A phenylalanine on a β-strand, with isoleucines nearby, marks the binding site on this target, a Lupinus knottin of the scorpion toxin type, shown here as what may be a single domain. The binder is a 122-residue nanobody. All structures and outcomes below are computed, with no laboratory measurement of binding behind them.

Target sequence: MAEAFVKKMTLFIVVTLLVWKIQPAECNALNYPLSPCSQPDCMDNCKRILRELYIIGFCANISSCICIYI

Starting nanobody: QVQLQESGGGLVQPGGSLTLSCAASGYTEPPIFLGWFRQAPGKENEGVAAILTNNGITTYADSVKGRFTISRDNAKDTVYLRMNSLKPEDTAIYYCASLHYDYDTGKYYIYWGQGTQVTVSS

The two are predicted to dock like this:
């Protein structure tokens, strides 16, 4: 209750003071095991799993695909 | 703080070419990727092209493969999107984006530029 009010007020102040949309967005990450990991395969799997939430997929190593979403 | 500034947008005829630039600054660790997204009126945001900074691997949306080329300055502060054979459906606001990992928080953050308009019309 009080947390939601404070969060809304903080966001409102930031939005009203900034005419420009210059804000970072915290992203979520999924570790999708994929061996061997190739960039095209990683991206295809991330798109399939996350659909419209998908931002990008990248291989962290030969056996791990990281899917980024918001 | 990370800042991204796009430039190079404009009005061009079908079949024409444009090169977009993105100046990136305000970071101490290299981003994971630098890339371009676009949003046309009434459509969802779409990834267009990206370059992974650690190995230089590039990726493209299927709709732009063979027509668009992403490249990065060797000094690594600027990325470019060369767009050839432009079509009316390429009309959109193009946003530069960077993905960063923050070792202190253990979280990923994506930063967006303000966008540059590309209009392909007779």
């Amino acid at each position: 209750m009080a947390e939601a009010f404070v969060k809304k007020m903080t966001l409102f102040i930031v939005v009203t003071l900034l005419v420009w949309k210059i804000q970072p967005a915290e992203c979520n990450a999924l570790n999708y095991p994929l061996s061997p990991c190739s960039q095209p395969d990683c991206m295809d799997n991330c798109k399939r799993i996350l659909r419209e939430l998908y931002i990008i997929g990248f291989c962290a190593n030969i056996s791990s695909c990281i899917c980024i979403y918001i | 703080q990370v800042q991204l500034q796009e430039s190079g947008g404009g009005l061009v005829q079908p079949g024409g070419s444009l090169t977009l630039s993105c100046a990136a600054s305000g970071y101490t660790e290299p981003p994971i990727f630098l890339g371009w997204f676009r949003q046309a009126p009434g459509k969802e945001n779409e990834g267009v092209a990206a370059i992974l900074t650690n190995n230089g691997i590039t990726t493209y949306a299927d709709s732009v493969k063979g027509r668009f080329t992403i490249s990065r300055d060797n000094a690594k502060d600027t990325v470019y999107l060369r767009m050839n054979s432009l079509k009316p459906e390429d009309t959109a606001i193009y946003y530069c984006a960077s993905l960063h990992y923050d070792y202190d928080t253990g979280k990923y953050y994506i930063y967006w530029g303000q966008g540059t308009q590309v209009t392909v019309s007779s």

Numbering runs sequentially along each chain, not by an antibody scheme. At the start, the nanobody's CDR1 and CDR2 loops both meet that phenylalanine, target F58. CDR2 also reaches a helix bearing target Q39 and M43, while CDR3 follows the target from P24 to A29. Every change is made in the nanobody, and each variant is compared with the baseline, the best design so far.

In CDR3, Y108 shares a backbone hydrogen bond with target C27 and rests against target A29, F58 and I68. What happens when Y108F removes its hydroxyl?

Result: The change is predicted to be harmless but brings no gain, so the baseline stays. Phenylalanine keeps everything except the F58 contact, suggesting that the hydroxyl contributes little.

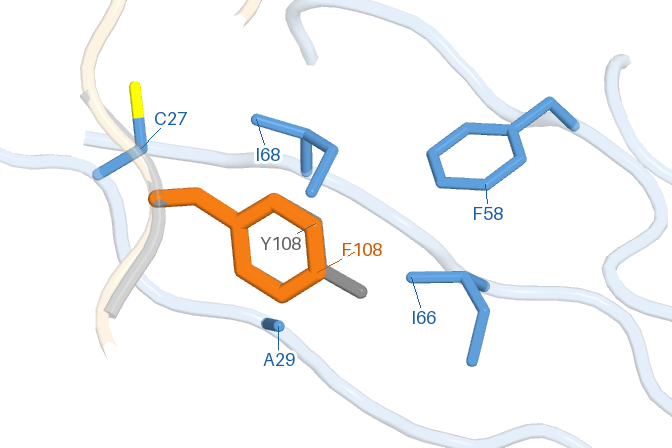
Y108F near target C27, A29, F58 and I68, with the old side chain gray, the new one orange and target residues blue. Dashes in these pictures mark polar contacts in a single prediction; some don't hold up in repeat predictions, and the text doesn't count them.

I57, in CDR2, touches only Q39 on the target helix. How does I57Y fare?

Result: The modelled interaction gets much stronger, and this variant becomes the baseline. Tyrosine reaches target P40 and M43 as well as Q39, and nanobody L52 now meets M43. A broad ring probably covers the nonpolar proline and methionine surfaces better than isoleucine can.

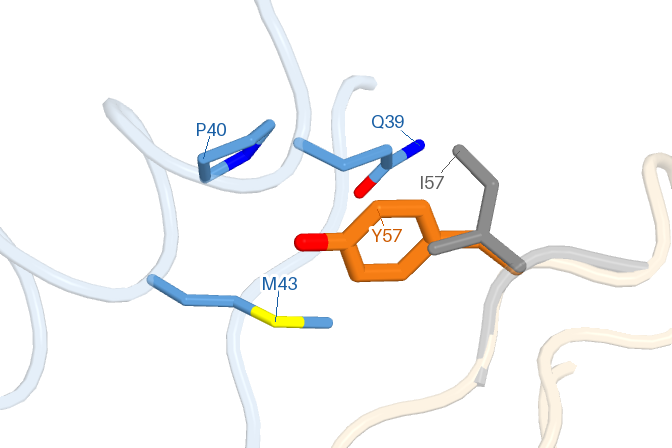
I57Y beside target Q39, P40 and M43, with the old binder laid onto the new pose.

CDR3 residue I110 lies against target A25 and C27 and forms a backbone hydrogen bond with A25. What does its isomer do in I110L?

Result: It ranks better and is carried forward. Leucine retains the hydrogen bond but gives up both packing contacts, while nanobody W112 gains one with target A25. The loop may settle differently, though the contacts alone do not explain the gain.

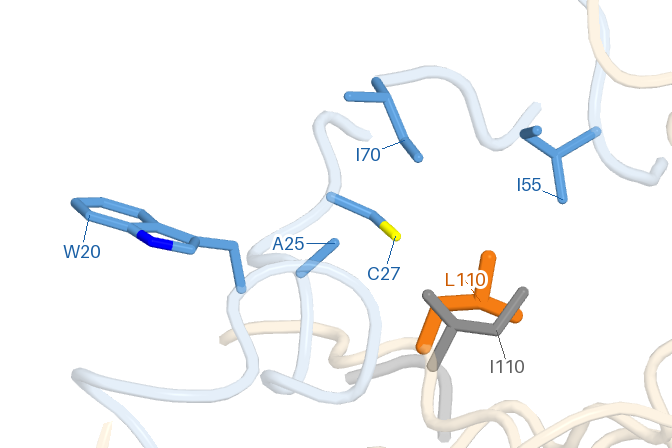
I110L near target A25 and C27.

N55, in CDR2, just grazes target Q39. What follows from making it acidic with N55D?

Result: This is predicted to be helpful, and it joins the baseline. Aspartate forms a hydrogen bond with Q39, plausibly because a carboxylate is a good acceptor for the glutamine amide.

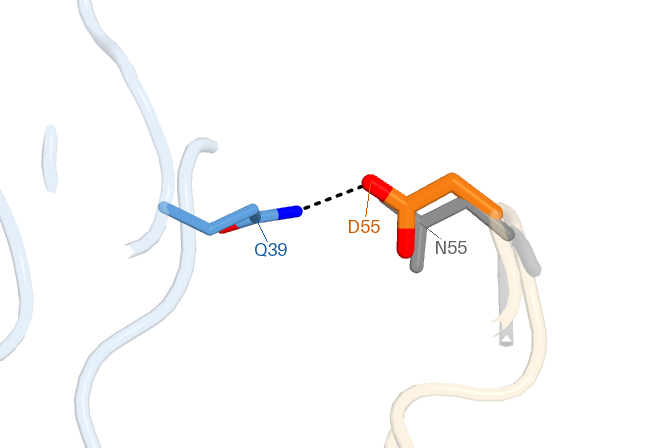
N55D beside target Q39.

Nanobody Y57 spans target Q39, P40 and M43. What is the effect of a small, branched side chain, Y57V?

Result: The modelled interaction gets weaker, so tyrosine stays. Valine touches only Q39 and appears too short to cover the rest of the patch.

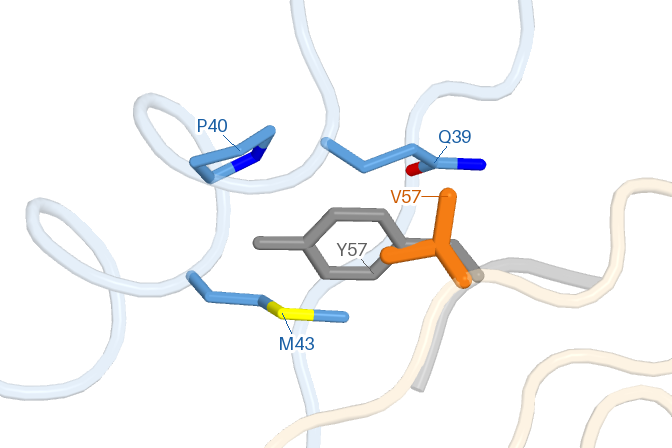
Y57V with target Q39, P40 and M43.

On the present baseline, nanobody Y108 touches target I66 along with A29, F58 and I68, and still bonds to the C27 backbone. How does Y108F compare in this setting?

Result: It ranks about the same, and the baseline stands. Every contact survives, which points to the ring as the useful part of the side chain.

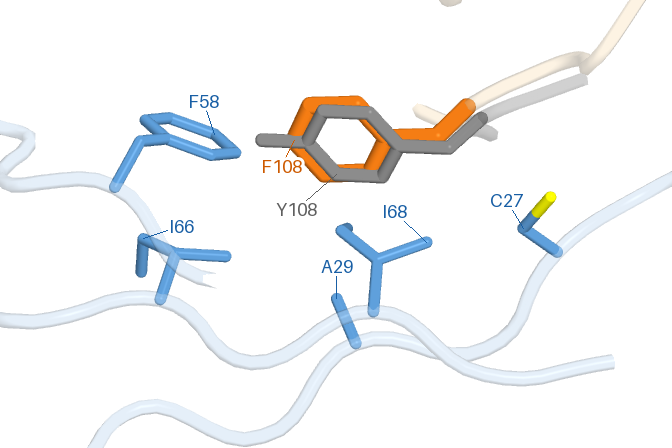
Y108F among target C27, A29, F58, I66 and I68.

Y57R puts a long, positive side chain where the nanobody's tyrosine meets target Q39, P40 and M43. What is the outcome?

Result: The change is predicted to be very damaging and is dropped. Arginine touches only Q39, and the hydrogen bond from nanobody D55 to Q39 disappears. A flexible, charged chain seems a poor replacement for the ring and may disturb the nearby aspartate.

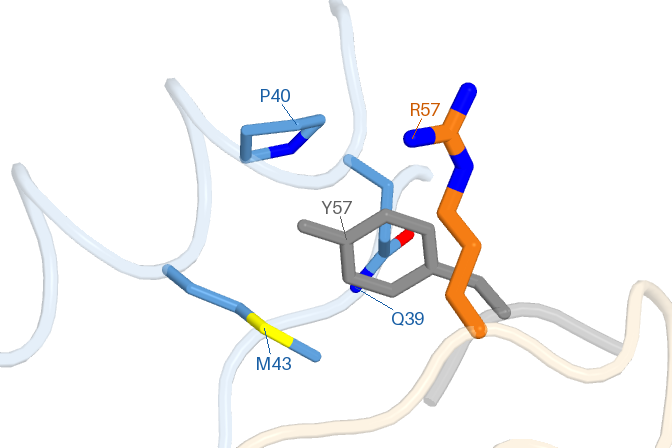
Y57R with target Q39, P40 and M43.

T59, in CDR2, sits against target M43. What does the much larger side chain of T59W do?

Result: It is expected to hurt, so threonine remains. Tryptophan keeps M43 and adds target K47, but nanobody F33 loses its contact with target I55. The bulk may shift the binder, costing more elsewhere than it gains locally.

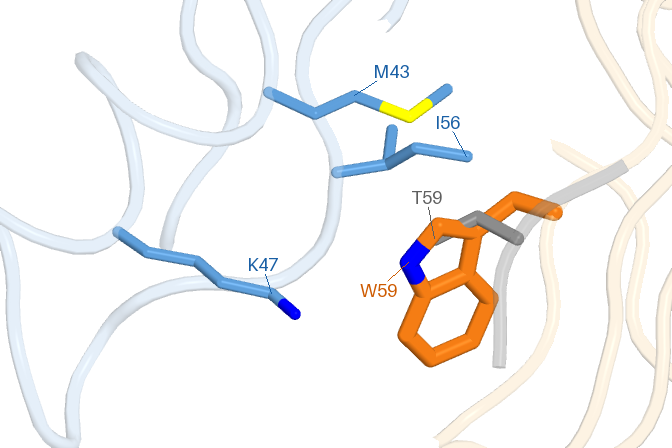
T59W near target M43, K47 and I56.

Y109, in CDR3, contacts target P24 and E26. How does Y109K, a positive charge near that glutamate, turn out?

Result: Lysine is predicted to be tolerated, without displacing the baseline. It touches only P24, and nanobody K107 loses its packing against E26. Opposite charges near each other need not pair, and no new salt bridge appears.

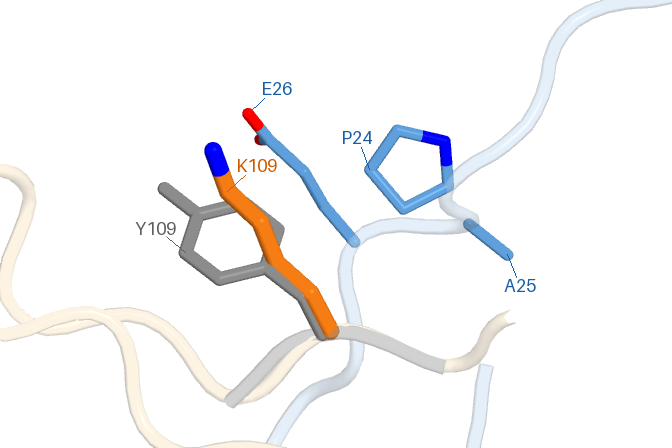
Y109K near target P24, A25 and E26.

What if T59S trims a methyl group from the nanobody threonine that touches target M43?

Result: The modelled interaction is essentially unchanged, and the baseline stays. Serine still meets M43, so the methyl appears dispensable.

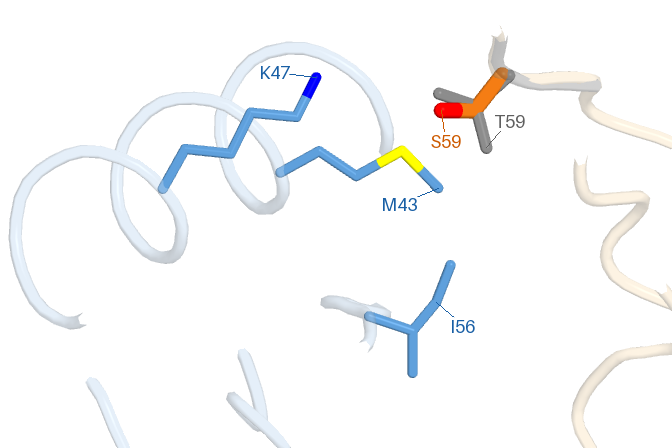
T59S near target M43, K47 and I56.

Nanobody Y108 rests among target A29, F58, I66 and I68, with its backbone bonded to C27. What does glutamate do there in Y108E?

Result: It ranks far worse and is discarded. The complex can no longer be modelled reliably, so new contacts cannot be assigned. Losing the ring and placing a charge among nonpolar residues is the likely cause.

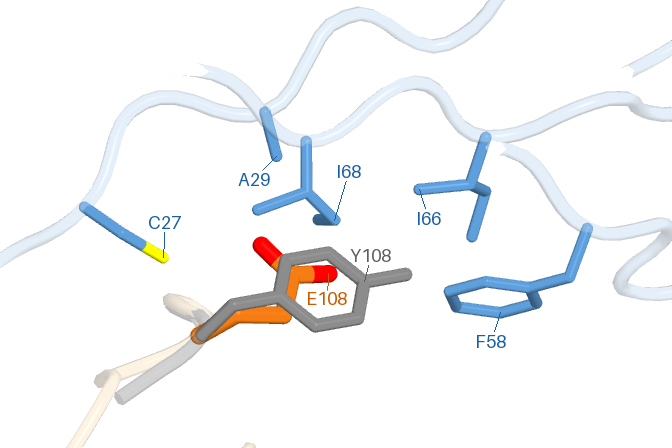
Y108E with target C27, A29, F58, I66 and I68.

CDR3 residue L99 touches target I68. How does the aromatic change L99Y fare?

Result: It is predicted to be severely harmful, and leucine stays. No dependable binding arrangement emerges. One possibility is that the space suiting leucine cannot take a larger, rigid ring with a polar tip.

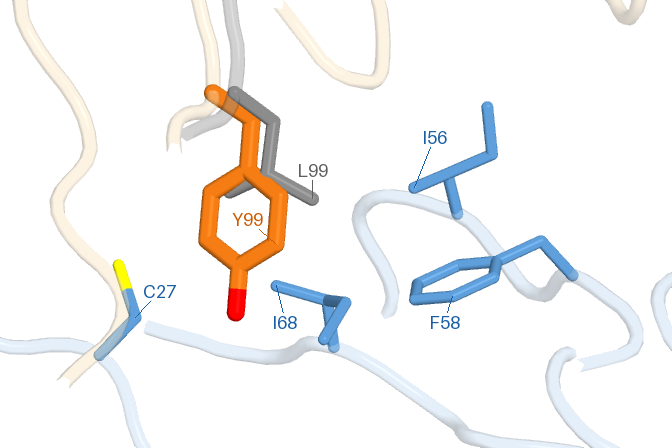
L99Y with target C27, I56, F58 and I68.

Y111, in CDR3, lies against target P24. What comes of removing its hydroxyl with Y111F?

Result: The ranking hardly moves, so the baseline holds. Phenylalanine keeps the P24 contact, although nanobody W112 loses touch with target I22. The ring alone seems sufficient against the proline.

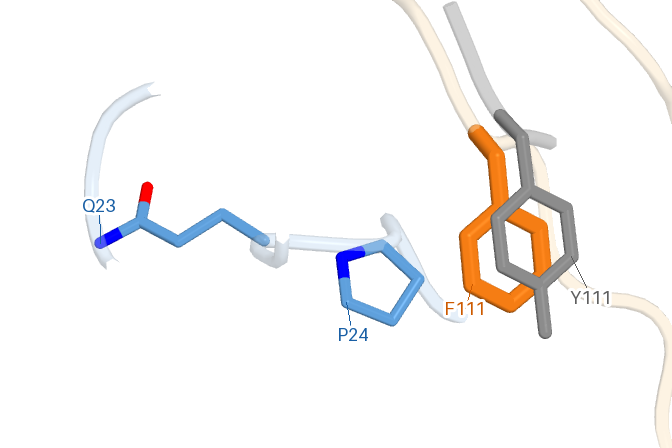
Y111F beside target Q23 and P24.

L99I keeps the size of the nanobody leucine next to target I68 but moves its branch point. What is the effect?

Result: The modelled interaction gets weaker, and the change is not kept. Isoleucine still touches I68 and nanobody L110 gains target I70, but nanobody F33 loses target I55. Together with the tyrosine result, this suggests that the position is sensitive to shape.

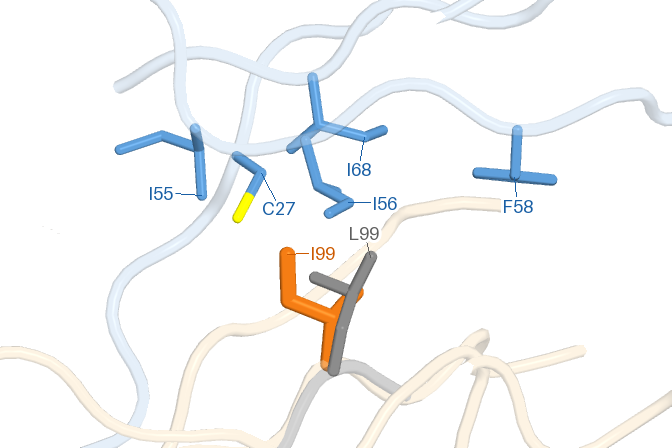
L99I among target I55, I56, F58 and I68.

K107, in CDR3, both leans on target E26 and forms a salt bridge with it. What happens with the uncharged K107V?

Result: The change is predicted to be harmless, and the baseline is unaltered. Valine still touches E26 without the salt bridge. That pairing may be worth little because water competes for both charges.

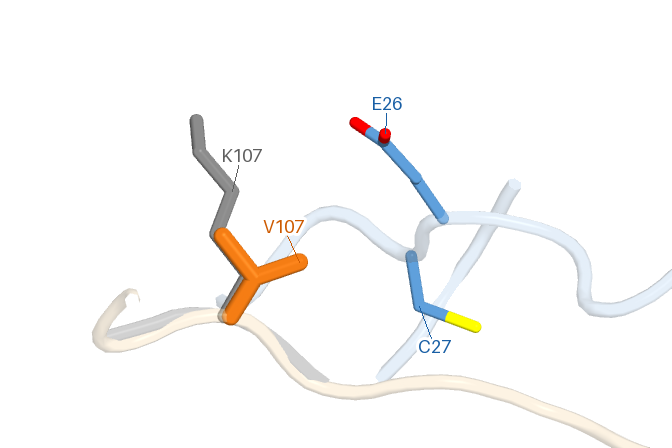
K107V beside target E26 and C27.

Y109W enlarges the nanobody ring that meets target P24 and E26. How does it compare?

Result: It ranks about level with the baseline, which keeps tyrosine. Tryptophan adds a contact with target A25 to no evident benefit. Since lysine also fits, this position appears permissive.

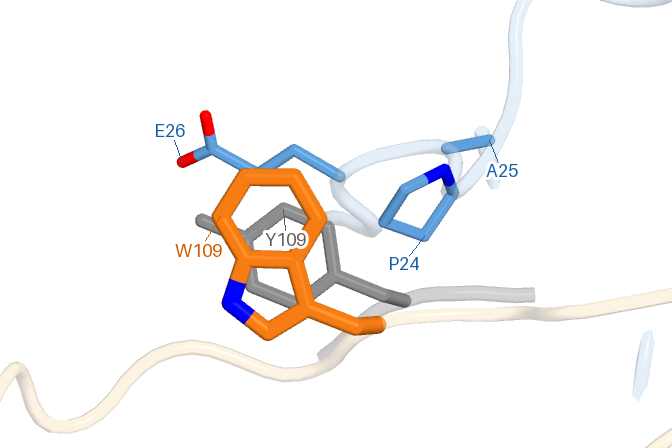
Y109W near target P24, A25 and E26.

What does Y57K do in place of the nanobody ring covering target Q39, P40 and M43?

Result: It is expected to hurt badly and is dropped. Lysine only brushes Q39. Nanobody D55 loses its hydrogen bond to Q39, L52 parts from target M43, and F33 from target I55. As with arginine, replacing the ring with a flexible positive chain seems to unsettle neighbouring contacts too.

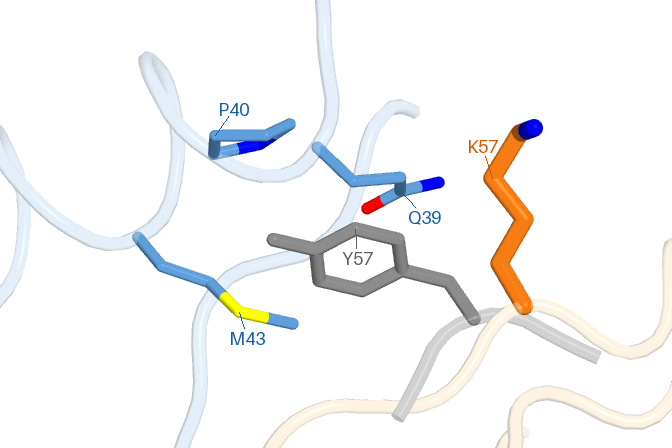
Y57K with target Q39, P40 and M43.

The best design overall carries N55D+I57Y+I110L. It ranks far better than the start, and its interface is predicted with confidence.

Final nanobody: QVQLQESGGGLVQPGGSLTLSCAASGYTEPPIFLGWFRQAPGKENEGVAAILTNDGYTTYADSVKGRFTISRDNAKDTVYLRMNSLKPEDTAIYYCASLHYDYDTGKYYLYWGQGTQVTVSS

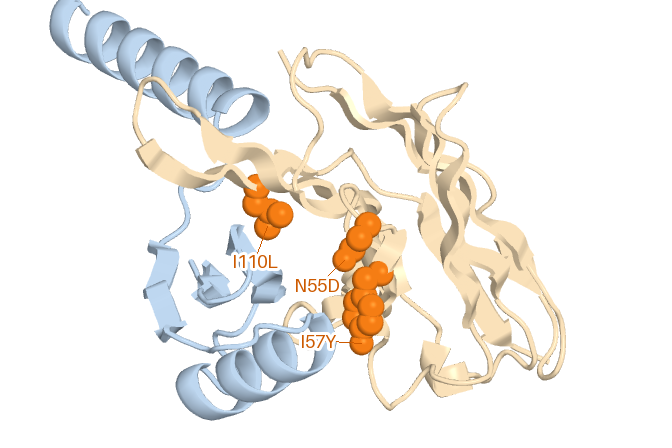
The final complex, with the target pale blue, the binder pale orange and the side chains that differ from the start as orange spheres.

For this target, the predictions favor a binder that covers two largely nonpolar patches. On the helix, they favor tyrosine at nanobody position 57 across target Q39, P40 and M43, with aspartate at 55 accepting a hydrogen bond from Q39 and a small threonine or serine at 59. On the strands, they favor tyrosine or phenylalanine at nanobody position 108 against target A29, F58, I66 and I68, and leucine at 99 beside I68. Nanobody I32, F33 and L52 add nonpolar contacts there, though they were never varied.

Along the target loop, the backbones of nanobody residues 108 and 110 bond to target C27 and A25, with leucine preferred over isoleucine at 110. Positions 107 and 109 appear flexible in their requirements, and 111 accepts either ring tested. The predictions argue against valine and especially positive charge at 57, tryptophan at 59, glutamate at 108, and either tyrosine or isoleucine at 99.